Client: A phenylalanine on a loop of my target lies against two helices of my 65-residue minibinder. The target is a ribosomal-protein-alanine acetyltransferase from the Parcubacteria group.

Target sequence: MFTAKSEICVHIRPMIRRDMVEVLETENENFEFPWSEDDFNRCFRQRKCFGMAAEFNELVVGFMIYKYHKNRLHLLNFAVSTEFRRRGVGRQMVEELIYKLLDQHLSHIMLKVRETNLAAQVFFRTLGFRAIAVLRDFYIETTEDAYLMQFQFPHDFKDDSFIPVSRISRFAR

Starting binder: MPFVDEFEKNASPEIRKVIERLRAQGPPKTQEELDEIVDILLDALIAFAEGSMSPEEFLEEYGLA

The predicted pose of the binder on its target:
């Protein structure tokens, strides 16, 4: 069955404790090996580990967990509610992460995706991520490989006040 | 750890030392431990390529000395 869906506009905000019911529902419907509530809580106890929720009409329709490490962002978990897939929720969440690179002067975003998850691989590639390594037998449950994917802005100077430079990167390039 | 074995094939002597010390900690048992190993190897690659840390400084900072 083919469906045409219009995009929605979501509000990306910090995750709060009340979101966990909807976050766990979204996690469990998206993954064969979902994070437990304890896995989420372990992340929130770490410095530099954060959660963001995508909100639409008072509903949590997506979430992401990410961690700052050195000058990098590591996207640790990322899911969109199945009811709201292909309506721009995932793109808006990734655009928020890319904005954080600019805002906080970070160099790139890293993530791992299962070799069998072709949809996620294509999704991140269309948003400018590139596979930079294959981690063989990385996933314990299945011995699947992981693709290590990276986003970074094109290698250009961004400050042209002292030297000739090309351009400043924009979202969705 | 097959991804570590692949990584080791073309690794510099400095990176091989890091791998040696990671193996000495015993086999990882959780996905979180595997993630940490990847993070440590990436950090080592960057630090040694940039010359920002000696191998000895790296091992000490990461608790692998």

Consultant: That is the target's F138, which meets binder helices 1 and 3. Every structure and outcome here is computed, a model's view of the interface rather than a laboratory measurement.

Client: Take L34→A with P55→L. Binder L34, in helix 3, rests on target F138 and I140; P55, in helix 4, has no lasting contact. Better binder or worse?

Consultant: Far better, by prediction, so this mutant becomes the current lead. A34 touches only F138, L55 stays off the target, and helix 1 rearranges its contacts. A smaller side chain may seat the target loop more comfortably, but neither swap is tested alone.

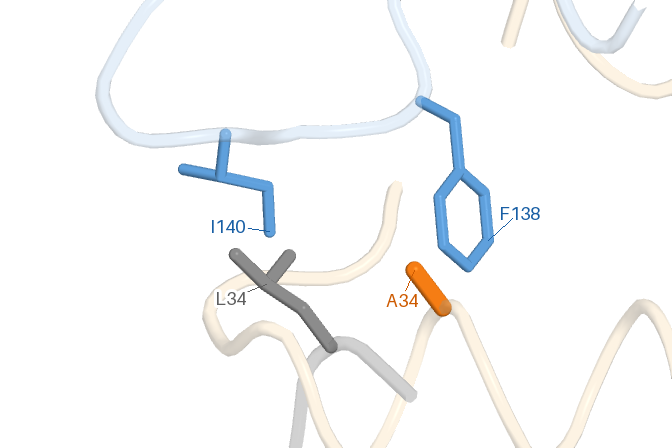
L34→A beside target F138 and I140, with old side chains gray, new ones orange and target residues blue. In every panel, a dashed line is a polar contact in that particular model; only those that persist from model to model count as bonds in the text.

Client: Explain what F3→K, F7→H and A34→P do. Both helix 1 phenylalanines touch target L135, F3 and A34 touch F138, and F3's backbone hydrogen-bonds to R136.

Consultant: They severely impair predicted binding, and no reliable placement emerges. Lost hydrophobic surface and a proline distorting helix 3 are both plausible causes.

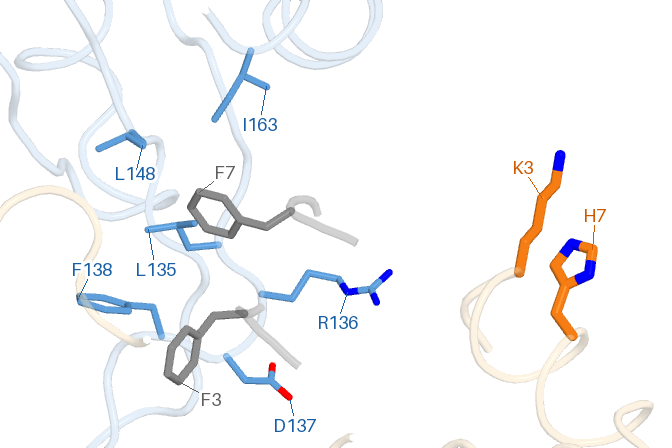
F3→K and F7→H, overlaid on the earlier pose near target L135, R136 and F138.

Client: Is F7→V with P28→W worth pursuing? F7 leans on target L135, while P28, in a binder loop, grazes I140.

Consultant: No, predicted binding is worse. The binder shifts, V7 only brushes target F171, and W28 finds no stable partner. Valine may be too short to reach L135, though either swap could be responsible.

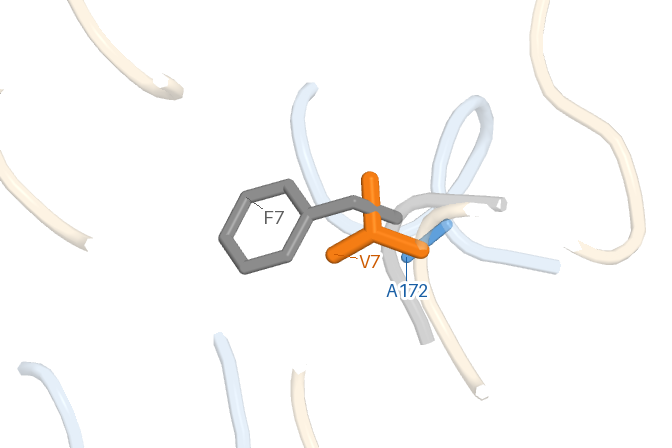
F7→V near target A172, with the old binder overlaid on the new pose.

Client: Do D5→A and Q31→R make a better binder? D5, in helix 1, salt-bridges target R136. Q31, in helix 3, hydrogen-bonds to the backbone of F138 and I140 and lies against F138 and Y139.

Consultant: A far worse one, as modelled. A5 loses the salt bridge. R31 pairs with target E141, but gives up the backbone bonds and approaches the positive R114, probably a poor trade.

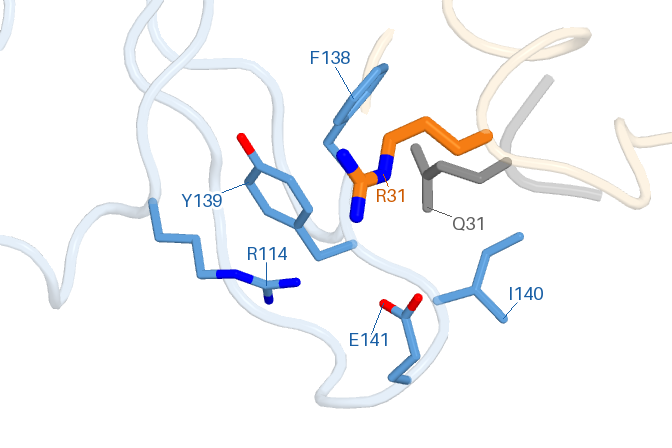
Q31→R among target R114, F138, Y139, I140 and E141.

Client: What does A34→E do alone? The alanine sits against target F138.

Consultant: It impairs predicted binding. E34 reaches both F138 and I140, but binder V38 loses touch with F138. A long, charged side chain seems ill suited to these hydrophobic neighbours.

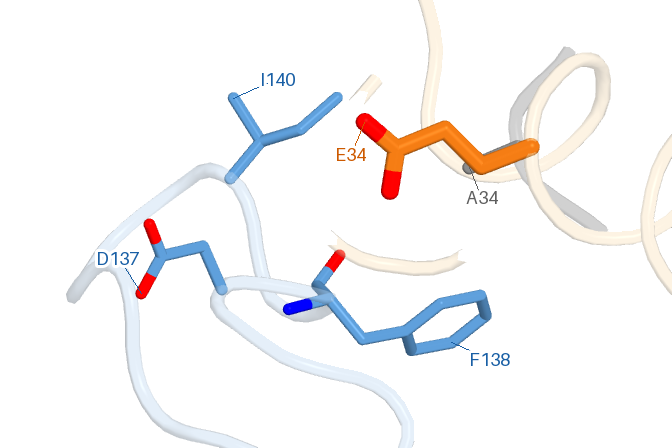
A34→E beside target D137, F138 and I140.

Client: Is Q31→R with D35→E and I46→E worth pursuing? All lie in helix 3: Q31 holds the target loop's backbone, D35 pairs with K112, and I46 skims R72.

Consultant: No, predicted binding is far worse. E35 keeps its salt bridge and E46 forms one with R72, but R31 again loses the backbone bonds and nears R114. I suspect R31, without being able to isolate it.

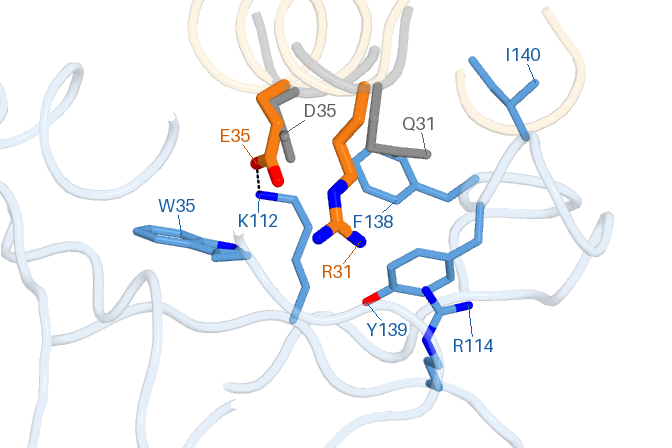
Q31→R and D35→E near target K112, R114, F138 and Y139.

Client: Better or worse with A34→S and Y62→F? A34 touches target F138, and Y62, in helix 4, hydrogen-bonds to K70.

Consultant: Far worse, the predictions say. S34 still meets F138, while F62, lacking the hydroxyl, lets go of K70. That loss could matter, as could placing a polar, less helix-friendly serine against an aromatic ring.

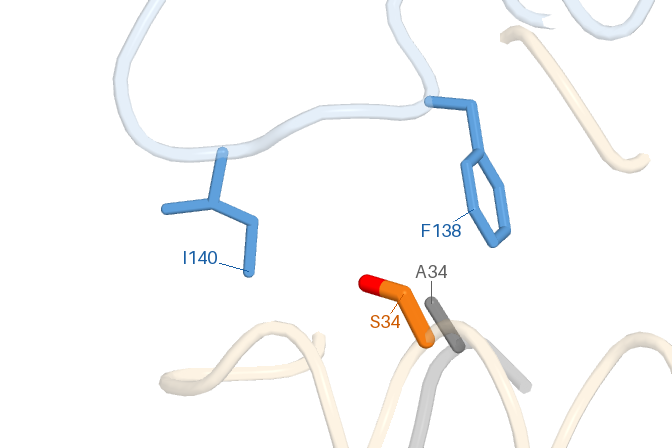
A34→S beside target F138 and I140.

Client: Explain what I46→E does by itself. The isoleucine hardly reaches target R72.

Consultant: It enhances predicted binding and becomes the current lead. E46 salt-bridges R72, and binder D39 gains a bridge to K67, although binder L42 leaves L148. An acid likely suits this basic patch better than a hydrocarbon does.

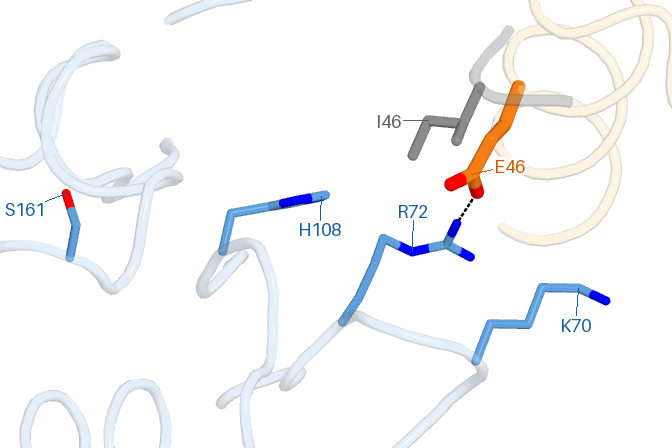
I46→E near target K70, R72 and H108.

Client: Is E6→F with K29→L and D35→K worth pursuing? E6, in helix 1, rests on target A133, loop residue K29 grazes I140, and D35 pairs with K112.

Consultant: No, predicted binding is far worse, with no dependable binding arrangement. K35 would face K112 with the same charge, a plausible cause, though the other swaps may contribute.

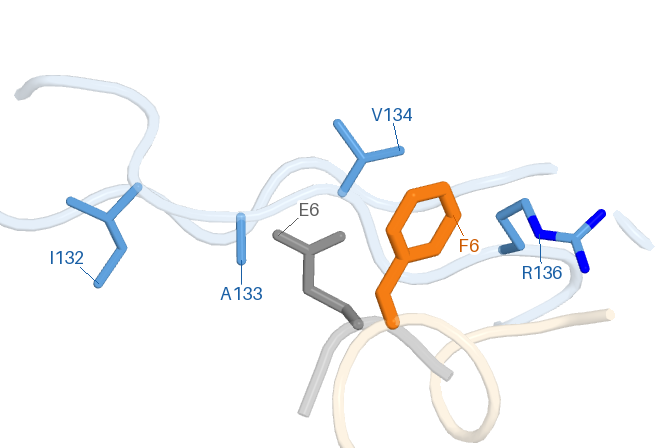
E6→F, overlaid on the earlier pose near target A133, V134 and R136.

Client: Better or worse with F3→L, E6→V and E46→N? F3 contacts target L135, F138 and the R136 backbone, E6 touches A133, and E46 pairs with R72.

Consultant: Neither; the prediction stays comparable, and the current lead stands. L3 keeps only the backbone bond, V6 still touches A133, and N46 just brushes N71 and R72. So neither F3's ring nor the E46 bridge looks indispensable, although the contacts don't explain why losing them costs so little.

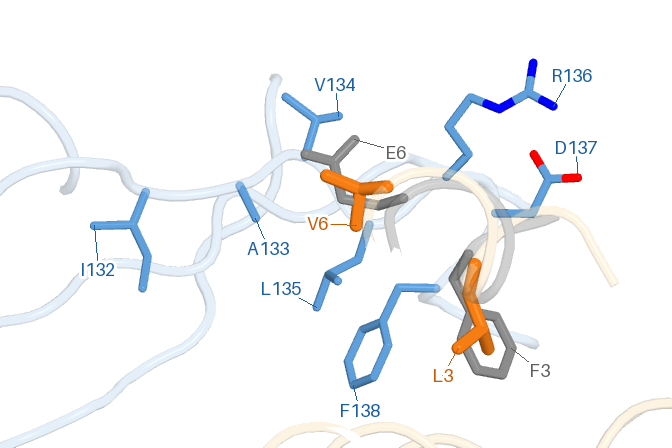
F3→L and E6→V along target I132 to F138.

Client: What does E14→D do? E14, in helix 2, has no persistent target contact.

Consultant: It leaves predicted binding about the same, so we keep E14. D14 also stays off the target and preserves the charge, presumably changing little.

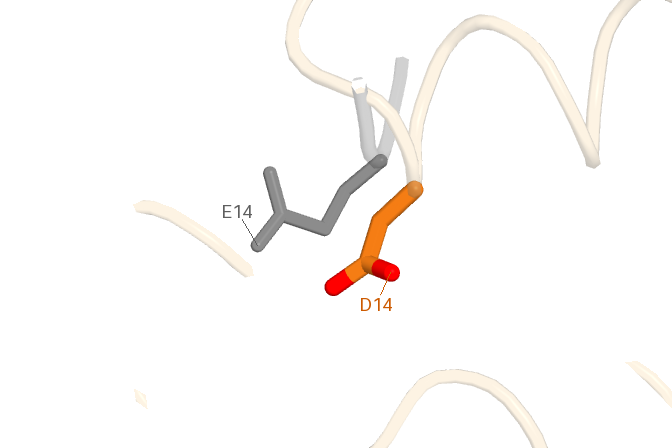
E14→D, with no target residue close enough to draw.

Client: Is Q31→E worth pursuing? Q31 bonds to the backbone of target F138 and I140 and rests on Y139.

Consultant: No, predicted binding is far worse. E31 lies against F138 and Y139, but loses the backbone bonds and approaches the negative E141. Glutamine's amide can both donate and accept hydrogen bonds, whereas a carboxylate only accepts. With their shapes so alike, that difference and the charge probably explain the drop.

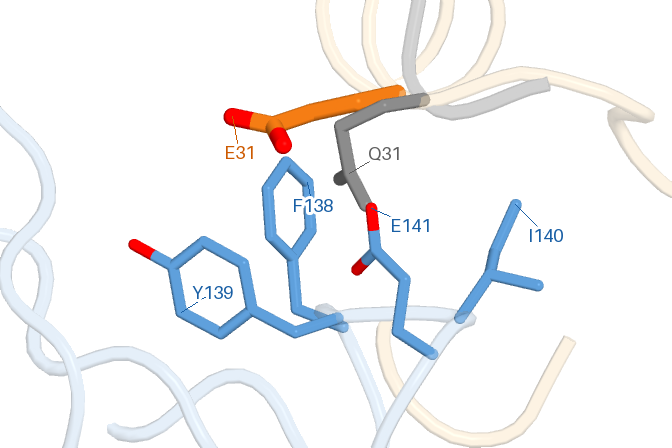
Q31→E beside target F138, Y139, I140 and E141.

Client: Do P2→D, K29→T and Q31→R make a better binder? P2, in helix 1, touches target R136 and D137, K29 skims I140, and Q31 grips the loop's backbone.

Consultant: A far worse one, as computed. D2 pairs with R136 but sits near the like-charged D137, and T29 still skims I140. R31 again trades the backbone bonds for E141, with R114 close by. Losing those bonds is the common thread in every mutant at position 31.

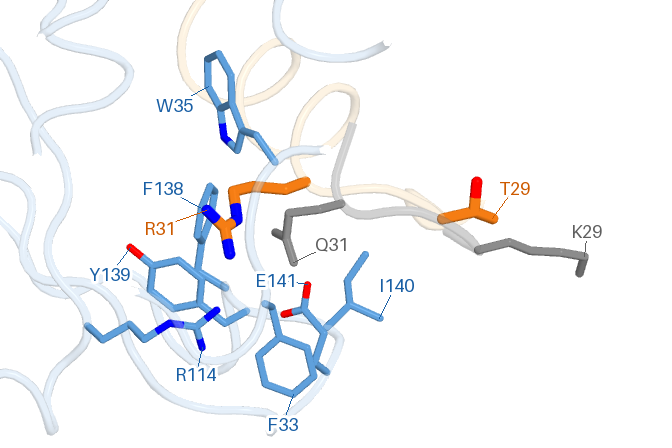
Q31→R and K29→T near target R114, Y139, I140 and E141.

Client: Explain what D39→Q and D43→Y do in helix 3. D39 pairs with target K67. D43 pairs with R72, hydrogen-bonds to H69 and touches K70.

Consultant: They impair predicted binding. Q39 makes only glancing contact with K67, H74 and L76, and Y43 merely rests on H69. Removing both acids probably weakens the charge match with this basic patch.

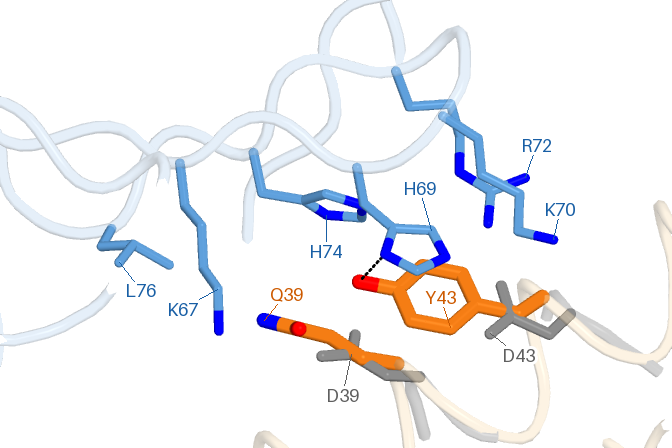
D43→Y and D39→Q facing target K67, H69, K70 and R72.

Client: Is D5→E with L45→Q and E50→D worth pursuing? D5 pairs with target R136; L45 and E50, in helix 3, make no regular contact.

Consultant: Yes, predicted binding is better, and all three swaps enter the current lead. E5 keeps the bridge, binder E6 adds contact with L135, and Q45 and D50 stay clear of the target. Glutamate's longer reach may help, but these small contact changes don't settle the cause.

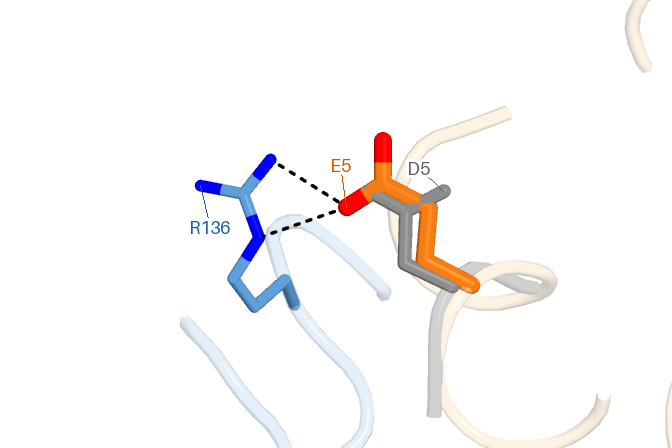
D5→E beside target R136.

Client: Better or worse with A34→E, L42→Y and E46→R? Along helix 3, these positions meet target F138, M110 and R72, respectively.

Consultant: Far worse, by prediction. The binder moves: E34 touches I140, Y42 touches L148, and R46 hydrogen-bonds to Q150, each leaving its former partner. E34 is already unfavorable alone in an earlier lead, and extra bulk at 42 or a positive charge near R72 may add to the damage.

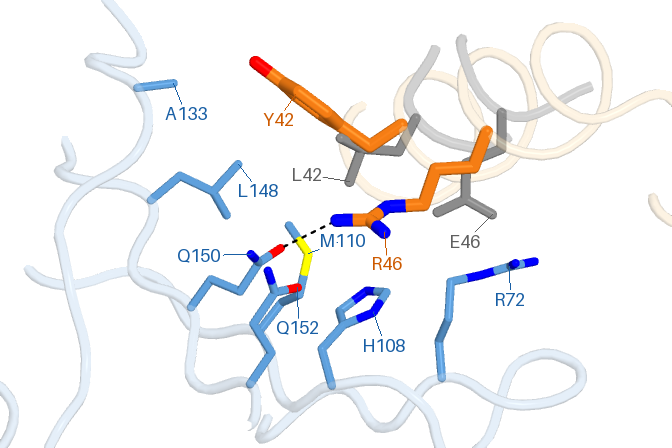
L42→Y and E46→R near target R72, M110, L148 and Q150.

Client: What does E61→D do? E61, in helix 4, has no sustained target contact.

Consultant: It leaves predicted binding essentially unchanged, so E61 stays. D61 finds no partner either, which likely explains the indifference.

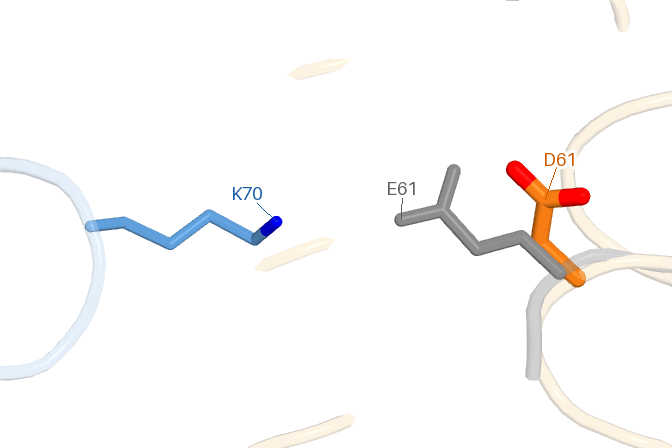
E61→D near target K70.

Client: Which design is best overall?

Consultant: The current lead, carrying D5→E, L34→A, L45→Q, I46→E, E50→D and P55→L. It is predicted to bind far better than the start, with a confidently modelled interface.

Final binder: MPFVEEFEKNASPEIRKVIERLRAQGPPKTQEEADEIVDILLDAQEAFADGSMSLEEFLEEYGLA

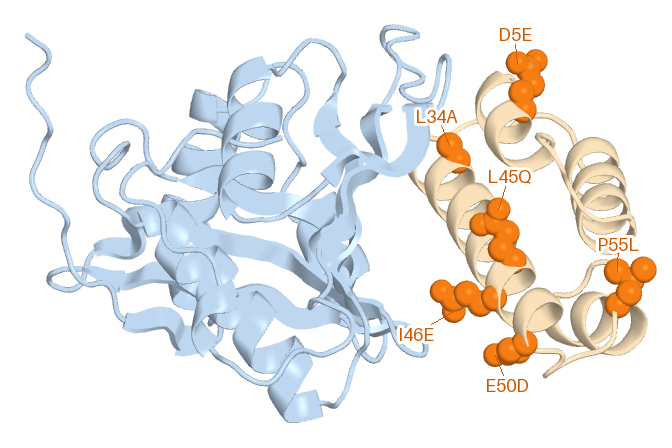
The final complex, with the target pale blue, the binder pale orange and changed side chains as orange spheres.

Client: What does this target want from a binder?

Consultant: At the F138 loop, the predictions favor a neutral amide at binder position 31, hydrogen-bonded to the target backbone, and a small nonpolar alanine at 34. They favor acids facing the target's basic residues: E5 at R136, D35 at K112, D39 at K67, and D43 and E46 at R72, although asparagine at 46 is tolerated in one combination.

The best design also keeps hydrophobic binder residues F3 and V38 against target L135 and F138, and L42 against M110, plus F3's backbone bond to R136 and Y62's bond to K70. None of these is tested alone.

The clearest things to avoid are glutamate at 31 or 34. Mutants with arginine at 31, a positive charge at 35 or 46, proline or serine at 34, or both acids removed at 39 and 43 also have poorer predicted binding, though there the blame may be shared among swaps.